User: The target is an SsgA family sporulation/cell division regulator from Actinomycetota.

Target sequence: MLRKTPGPRGFPTEVAHTLDGAILRVPLGSGDELVGWLSIEYSREDPLLVSIAVRAPSRAIVLERTMLRMDLRNALNISIRYQNMTVEPGGARGFTSFQFEERLVIITTLVPSDVIARFLRATDDVVPPGQPETEAVSSMLQDLLQDSGA

Starting minibinder: MSRVKLLFVLVDPDKEYPEDVEELSEEEKEELVKELGLEEYVKEGWTVVAISPYNKDGKVIGLYVTLIKP

The two are predicted to dock like this:
Amino acid sequence: MLRKTPGPRGFPTEVAHTLDGAILRVPLGSGDELVGWLSIEYSREDPLLVSIAVRAPSRAIVLERTMLRMDLRNALNISIRYQNMTVEPGGARGFTSFQFEERLVIITTLVPSDVIARFLRATDDVVPPGQPETEAVSSMLQDLLQDSGA
Amino acid sequence: MSRVKLLFVLVDPDKEYPEDVEELSEEEKEELVKELGLEEYVKEGWTVVAISPYNKDGKVIGLYVTLIKP
């Protein structure tokens, strides 16, 4: 016997898949659509993390998520699930799928995996892979040893 | 201070874009920035270091752009 399965969260998924790439069409309840595109940022000041955003043409952030750089790298090969974001190999060959949940809207977009890999290689030139994790552990150990006299 | 950004830019499908941004002269990079509408990022200190075409229906309709800010 087949069971009836509602969409995620119990709502019908009325949000159509957005276009692949950065061109996202987010339905609004009025029948209008918000157009936006995906951006990803990395900074030496937050070396473990990448910031992923969907931006309107005005540059306003429609949504923003943070994930570990290491997890974005792993997402090229396996599904990485956060509370309100999933990043994983896409159904289409050679793509990485970003799925965001924002209130009543589920937004999905595809980015070519080699573009993500190139972005990650650029971040490796800023801070080598593994180095921030090692430095974070060393810093916590130094702080622990210093505080042991207190 | 050092930052990396990935973004997407819609482009004219009838134009051609370089495969290797690293080989461009400074004048060629300025022309690329103008064509892509990225002058605001360059004024803020960003440099384009890579572009990757997005093809749809056999035409390049967009570019994925990687930028670095020292």
């Amino acid at each position: 016997m087949l069971r009836k399965t509602p969409g995620p969260r119990g709502f019908p998924t009325e949000v159509a898949h957005t276009l692949d790439g950065a061109i996202l069409r987010v339905p609004l309840g009025s029948g209008d659509e918000l157009v936006g595109w995906l951006s990803i940022e990395y900074s030496r000041e937050d070396p473990l993390l990448v910031s992923i955003a969907v931006r309107a043409p005005s540059r306003a952030i429609v949504l923003e998520r943070t994930m570990l750089r290491m997890d974005l790298r792993n997402a090229l090969n396996i599904s990485i699930r956060y509370q309100n974001m999933t990043v994983e190999p896409g159904g289409a060959r050679g793509f990485t799928s970003f799925q965001f949940e924002e209130r009543l809207v589920i937004i999905t977009t595809l980015v070519p995996s080699d573009v993500i890999a190139r972005f990650l290689r650029a971040t490796d030139d800023v801070v080598p892979p593994g180095q921030p994790e090692t430095e974070a552990v060393s810093s916590m150990l130094q702080d622990l040893l210093q505080d042991s006299g207190a | 201070m050092s930052r990396v950004k990935l973004l997407f830019v819609l482009v004219d499908p009838d134009k051609e874009y370089p495969e290797d941004v690293e080989e461009l002269s400074e004048e060629e990079k300025e022309e690329l920035v103008k064509e892509l509408g990225l002058e605001e990022y360059v004024k803020e200190g960003w440099t384009v270091v890579a572009i990757s075409p997005y093809n749809k229906d056999g035409k390049v309709i967009g570019l994925y752009v990687t930028l670095i800010k020292p």

Advisor: All structures and binding effects discussed here are computed predictions, not measurements.

User: The first candidate is Y54H. What does that replacement do?

Advisor: Tyr54, on the binder's second strand, only grazes the target's Asp20. With histidine there, the design ranks better and becomes the current lead. His54 hydrogen-bonds to the backbone of Asp20 and rests against neighbouring Gly21. The smaller ring probably brings a polar nitrogen into a better position beside this target loop.

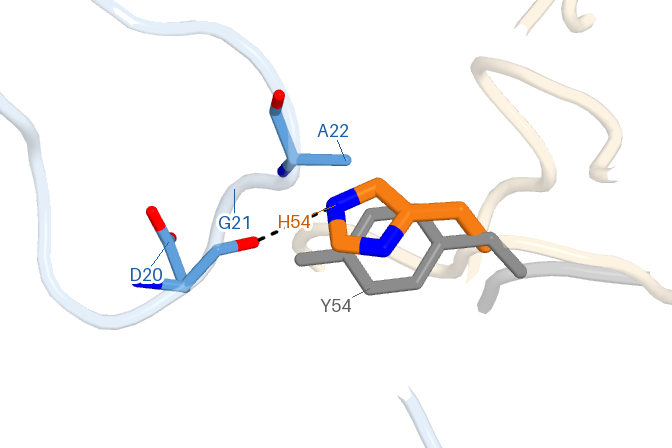
Y54H is shown with the old side chain in gray, the new one in orange, and target residues Asp20, Gly21 and Ala22 in blue. Here and below, any dashes link polar atoms that lie close in one sampled model; some don't hold up in repeat predictions, and the text doesn't count them.

User: What about L7H, on the binder's first strand?

Advisor: Leu7 makes only glancing contact with the target's Leu38, Ser39 and Arg59. Computed binding goes down, so the replacement is dropped. His7 merely brushes the target's Trp37, and may be giving up hydrophobic surface without finding a polar partner.

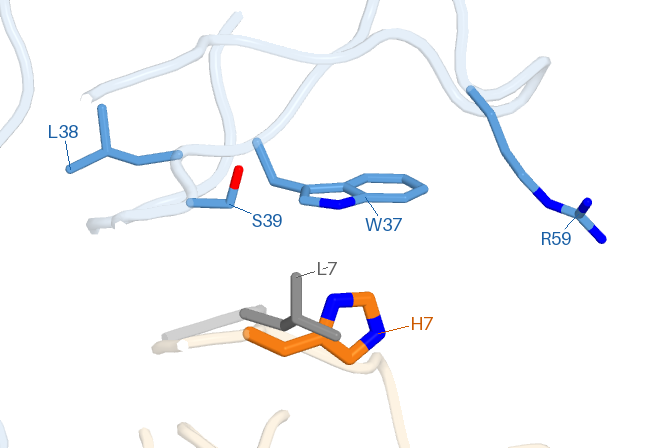
L7H is shown with target residues Trp37, Leu38, Ser39 and Arg59.

User: How does F8K fare, one position along?

Advisor: Phe8 lies against the target's Ala22, Ile23 and Trp37, and makes a backbone hydrogen bond to Trp37. This candidate ranks far lower than the current lead, and no reliable bound arrangement emerges. In this setting, lysine presumably sacrifices the aromatic packing without gaining enough in return.

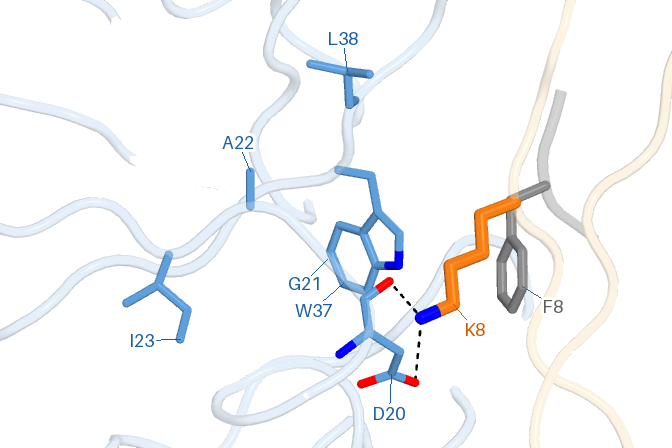
F8K appears among target residues Asp20, Ala22, Ile23, Trp37 and Leu38.

User: And L6Y, on the same strand?

Advisor: Leu6 pairs its backbone with the target's Ile40, while its side chain nestles among Ile40, Val115 and Phe119. The modelled interface deteriorates sharply, and leucine stays. The variant cannot be placed with confidence, but a bulky ring carrying a hydroxyl is plausibly a poor match for this nonpolar pocket.

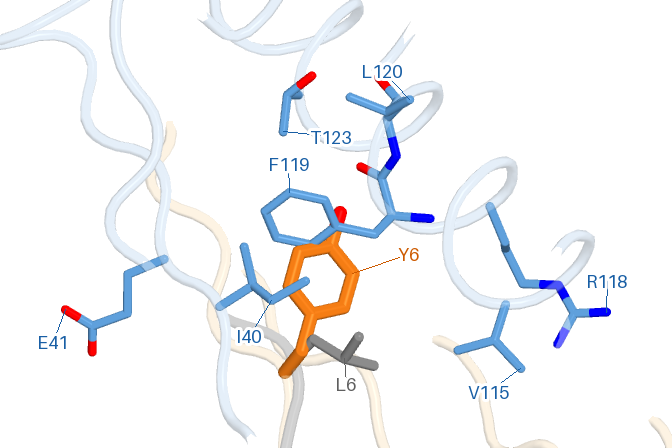
L6Y is overlaid on the earlier design's pose, near target residues Ile40, Val115 and Phe119.

User: What happens when K5S, L7H, F8K and N55E come together?

Advisor: The binder's Lys5 forms a salt bridge with the target's Glu41, but also sits near the like charge of target Arg55. Leu7 and Phe8 have the contacts already described, and Asn55, on the second strand, grazes target Asp20. The combination ranks higher, and all four replacements enter the current lead.

Lys8 now hydrogen-bonds to the target's Thr109 and to the backbones of Leu19 and Leu110, while its own backbone pairs with target Leu38. Ser5 still touches Glu41, His7 makes only light contacts, and Glu55 has no lasting partner. Elsewhere, binder Val9 gains contact with target Trp37, and His54 loses its contact with Gly21.

L7H and F8K each rank lower alone, so context matters. Lysine's amino group can donate several hydrogen bonds, and the accompanying changes may let the strand settle where it can use them. No single replacement can take the credit.

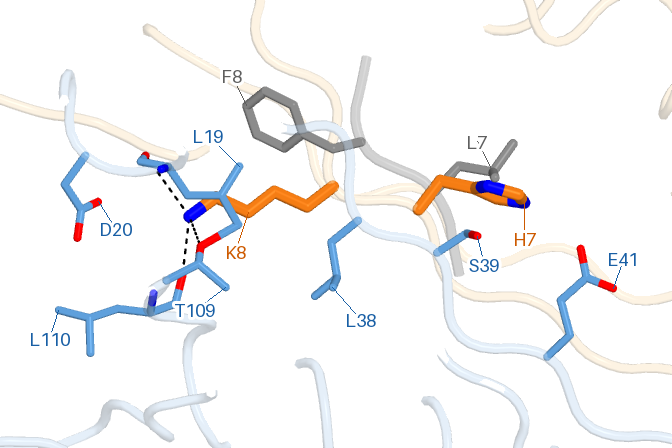
F8K and L7H are shown with target residues Leu19, Leu38, Ser39, Thr109 and Leu110.

User: What do S5Y, L10Y and Y64M do as a group?

Advisor: On the binder's first strand, Ser5 touches target Glu41 and Leu10 touches target Val35. Tyr64, on the third strand, covers the target's Val111, Pro112 and Val115. The set is predicted to diminish binding greatly and is not kept. With no dependable complex to inspect, crowding by the new tyrosines and loss of the ring at position 64 both remain possible causes.

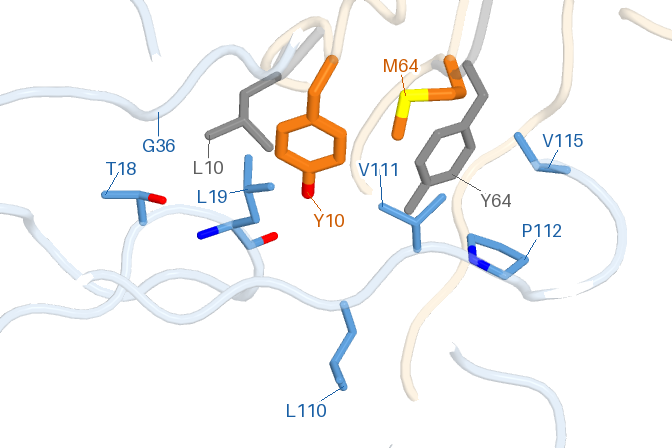
L10Y and Y64M are overlaid on the earlier pose, with target residues Leu19, Gly36, Val111, Pro112 and Val115.

User: How does V9F compare with the current lead?

Advisor: Val9, on the first strand, leans on the target's Trp37. Phenylalanine ranks much worse and yields no trustworthy pose. Valine is compact and favors strand geometry, and there may be too little room for a ring beside the tryptophan.

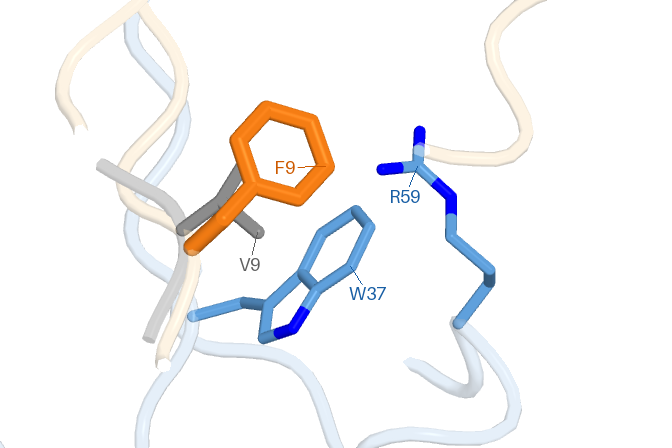
V9F is overlaid on the earlier pose beside target residues Trp37 and Arg59.

User: What about its neighbour, with L10P?

Advisor: Leu10 rests on the target's Val35. Computed binding is essentially unchanged, and the current lead keeps leucine. Pro10 touches both Val35 and Trp37, and binder His7 gains a hydrogen bond to target Ser39. Proline often disrupts strands, but may be tolerated here because it lies beyond the stretch that pairs with the target's backbone.

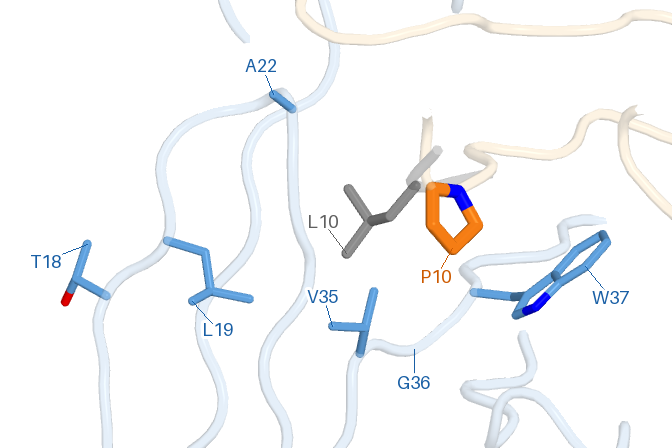
L10P is shown with target residues Val35, Gly36 and Trp37.

User: Another candidate combines M1Y, S2L, K8Y and G37L. How does it rank?

Advisor: The binder's Met1 touches target Arg44, while Ser2 pairs with that residue's backbone and contacts target Val126. Lys8 holds its hydrogen-bond network, and Gly37, in a binder loop, skims the target's Trp37 and Arg59. The candidate ranks far worse and is set aside, with no convincing placement on the target. Tyrosine cannot reproduce lysine's network, which is one likely cause, though the other replacements could contribute.

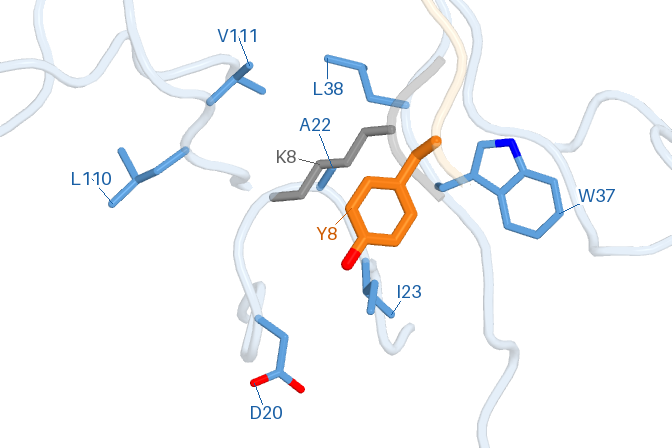
K8Y appears with target residues Asp20, Trp37, Leu38 and Leu110.

User: And S5Y, L6T, L10V and Y64V together?

Advisor: Ser5 and Leu10 contact the target's Glu41 and Val35, respectively, while Leu6 and Tyr64 cover the nonpolar surface around target Val115. Computed binding goes down steeply, so the current lead stands. No reliable complex is predicted. Shrinking both Leu6 and Tyr64 could leave that surface poorly covered, but their effects are not isolated here.

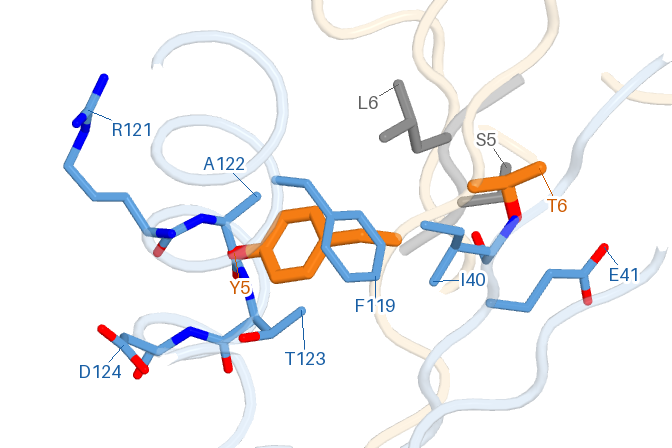
L6T and S5Y are overlaid on the earlier pose, near target residues Ile40, Glu41 and Phe119.

User: What does L6F do by itself?

Advisor: Leu6 occupies the pocket formed by the target's Ile40, Val115 and Phe119. Phenylalanine ranks lower and is not adopted. It preserves those contacts and the backbone pairing, and also reaches target Val111, while binder His7 gains a hydrogen bond to target Ser39. The contacts therefore don't explain the decline. Taken with L6Y, it suggests that the pocket suits leucine's shape better than a flat ring.

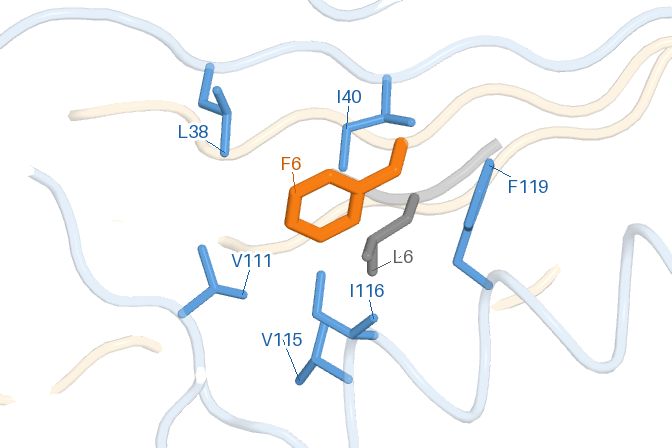
L6F is shown among target residues Ile40, Val111, Val115 and Phe119.

User: What comes of K56S, L63F and P70A?

Advisor: Lys56, on the binder's second strand, just reaches target Asp20. Leu63 on the third strand and Pro70 at the chain's end have no persistent target contact. The trio is predicted to boost binding and is carried forward as the current lead.

None of the new residues steadily touches the target, and binder Ser52 even loses a hydrogen bond to target Arg118. An indirect effect on the binder's fold or positioning is possible, but these contacts leave the gain unexplained.

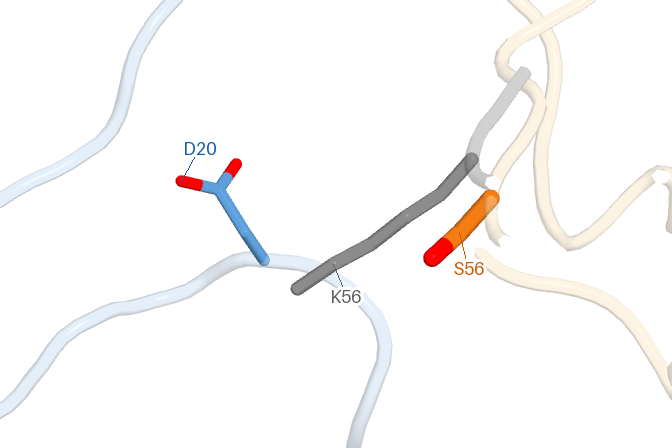
K56S is shown beside target residue Asp20.

User: How about R3H, K8L and Y64W?

Advisor: In the current lead, first-strand Arg3 forms a salt bridge with target Glu41 and touches target Ser43. Lys8 has a salt bridge to target Asp20 as well as its hydrogen bonds, and Tyr64 still covers its nonpolar patch. The modelled interface deteriorates greatly, and none of the three is kept.

His3 hydrogen-bonds to Ser43, Leu8 lies against the target's Ala22 and Trp37, and Trp64 adds Ala22 to tyrosine's contacts. Binder Val9 loses its hold on Trp37. The new packing apparently cannot make up for the lost salt bridges and the lysine's hydrogen bonds.

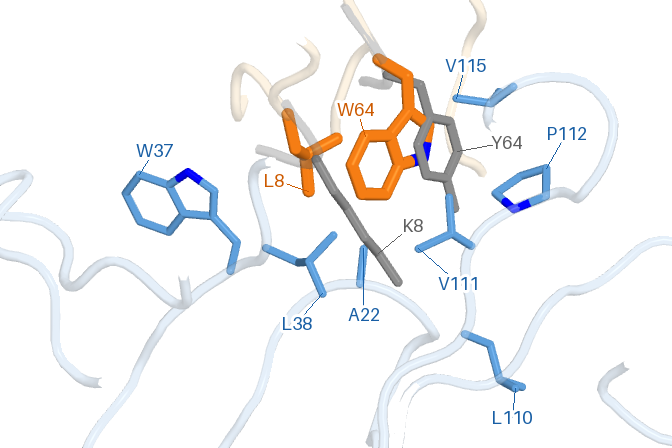
K8L and Y64W appear with target residues Ala22, Trp37, Val111, Pro112 and Val115.

User: S5K, H7L and K8F restore three starting residues. What follows?

Advisor: Ser5 touches target Glu41, His7 now hydrogen-bonds to target Ser39, and Lys8 makes its polar network. The reversal ranks far below the current lead, which is retained. Lys5 recovers its salt bridge with Glu41, but Leu7 hardly reaches Ser39, and Phe8 rests on the target's Ala22 and Trp37.

The binder also shifts, with its Glu22 and Ser52 engaging target Arg118 and its Leu10 replacing Val9 against Trp37. These gains seem not to compensate for the polar contacts lost at positions 7 and 8.

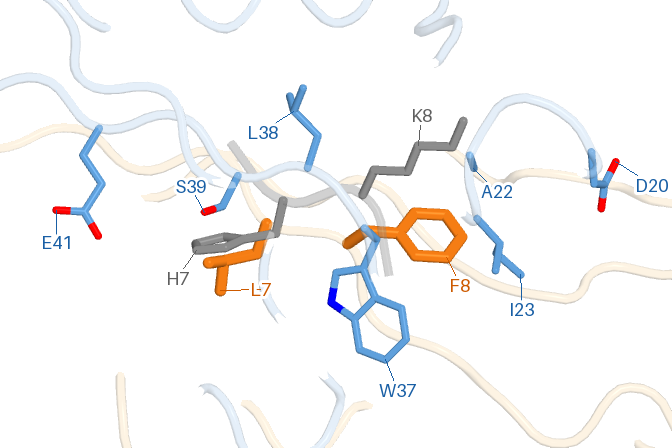
K8F and H7L are shown with target residues Asp20, Ala22, Trp37 and Ser39.

User: What is the effect of S52T, on the second strand?

Advisor: Ser52 lightly brushes the target's Val115. The ranking hardly moves, so serine remains. Thr52 sits more fully against Val115, presumably through its extra methyl group, but that small addition brings no clear predicted benefit.

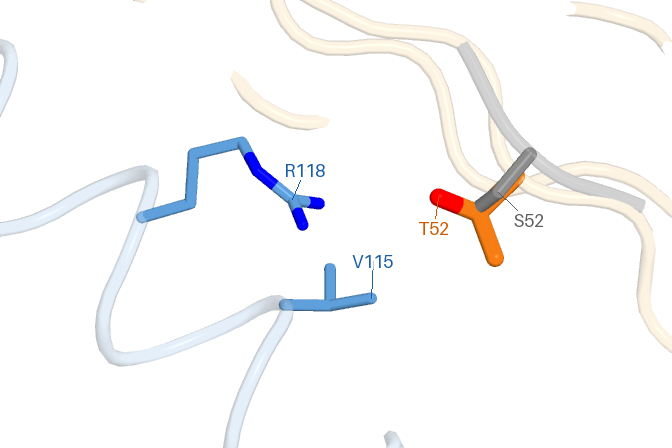
S52T is shown near target residues Val115 and Arg118.

User: What about M1L, R3E, L10A and Y41L in one candidate?

Advisor: Here Met1 makes a backbone hydrogen bond to target Arg44 and touches target Val126, while Leu10 meets the target's Ala22 and Gly36. Arg3 and Tyr41, the latter on the binder's second helix, both engage target Glu41, by a salt bridge and a hydrogen bond respectively.

Computed binding falls a long way, and the candidate is discarded. It has no dependable pose. Removing two partners of Glu41 while placing a negative charge nearby is a plausible cause, though lost packing may matter too.

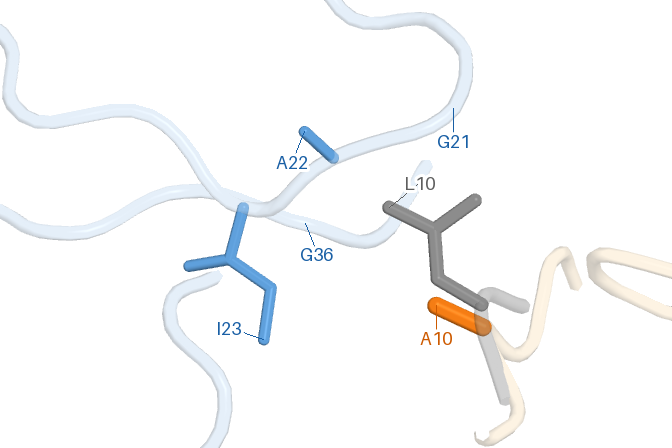
L10A is overlaid on the earlier pose, with target residues Gly21, Ala22, Ile23 and Gly36.

User: Suppose S5K, H7L and K8F are joined by L36A?

Advisor: Leu36, on the binder's first helix, only grazes target Trp37, and Ser5, His7 and Lys8 have the same partners as before. This version also ranks much lower and is not kept. Ala36 has no steady contact, and Lys5 bridges to target Glu41 but sits near target Arg55. Leu7 makes only faint contacts, while Phe8 returns to the target's Ala22, Ile23 and Trp37. Since the three reversals rank far lower without L36A too, they probably account for most of the drop.

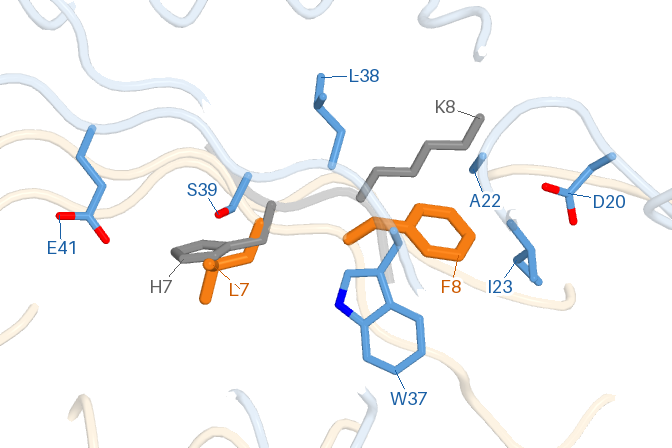
K8F and H7L appear with target residues Ala22, Ile23, Trp37, Leu38 and Ser39.

User: How does I68V do?

Advisor: Ile68, on the binder's third strand, has no lasting contact with the target. The candidate ranks about level with the current lead, which stays in place. Val68 just skims target Ala122, and binder Tyr41 loses its hydrogen bond to target Glu41. A conservative change at the interface's edge seems to matter little, and that bond may be dispensable.

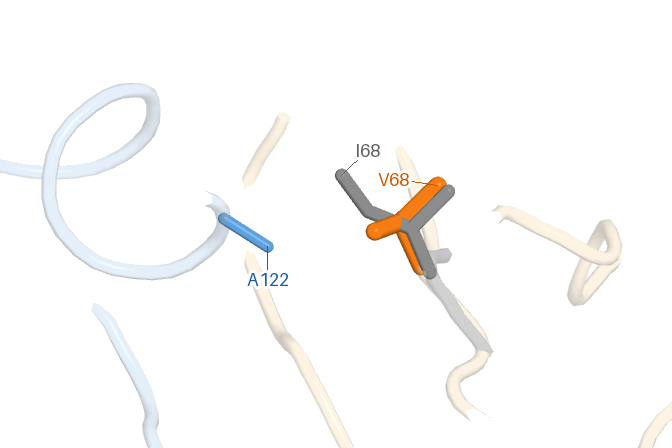
I68V is shown beside target residue Ala122.

User: And V4A, L6Q and L10A?

Advisor: First-strand Val4 pairs its backbone with target Tyr42 and fits against Phe119, Ala122 and Thr123 on the target's helix. Leu6 fills the adjoining pocket, and Leu10 touches the target's Ala22 and Gly36. The replacements are predicted to diminish binding severely, and no credible bound pose remains. Two shortened side chains and a polar amide probably strip away much of the strand's hydrophobic contact, though their shares cannot be separated.

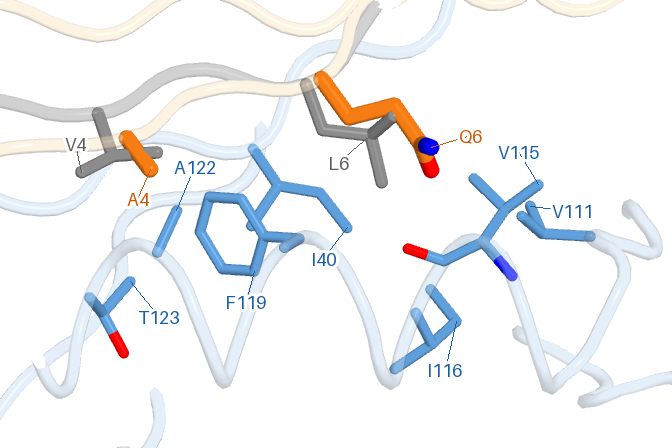
L6Q and V4A are overlaid on the earlier pose, among target residues Ile40, Val115, Phe119, Ala122 and Thr123.

User: Which design ranks highest overall?

Advisor: It is the one carrying K5S, L7H, F8K, Y54H, N55E, K56S, L63F and P70A. It ranks far better than the starting design, and its interface is predicted with confidence.

Final sequence: MSRVSLHKVLVDPDKEYPEDVEELSEEEKEELVKELGLEEYVKEGWTVVAISPHESDGKVIGFYVTLIKA

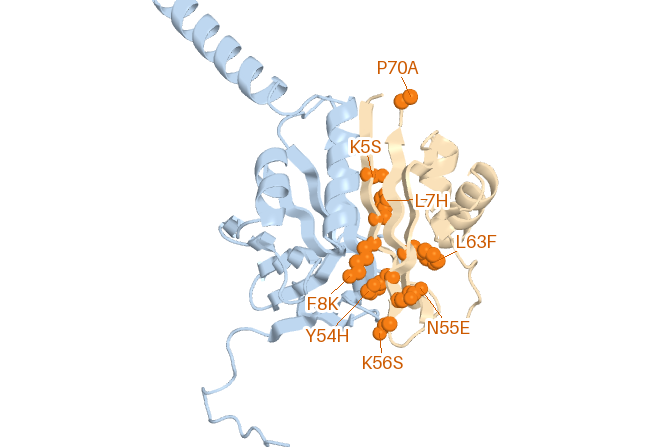
The whole final complex is shown with the target in pale blue, the binder in pale orange, and side chains that differ from the start as orange spheres.

User: What does this target want from a binder?

Advisor: The predictions favor a strand running along the target's own, with binder positions 2, 4, 6 and 8 pairing their backbones with target Arg44, Tyr42, Ile40 and Leu38. Aliphatic side chains at Val4 and Leu6 cover the hydrophobic surface around target Phe119. Binder Val9 supplies a compact contact with target Trp37, and the ring of Tyr64 covers target Val111, Pro112 and Val115.

They also favor lysine at position 8, reaching the target's Leu19, Asp20, Thr109 and Leu110, although its advantage appears only in the company of binder Ser5, His7 and Glu55. His7 offers a hydrogen bond to target Ser39, and binder Arg3 supplies a positive charge for target Glu41. The evidence for Arg3, Val4 and Tyr64 is less direct, since they change only in groups.

Binder positions 10, 52 and 68 tolerate the single replacements examined. The predictions argue against aromatic rings at positions 6 and 9, against combinations that shrink the hydrophobic side chains or make them polar, and against removing Lys8 once its network is established.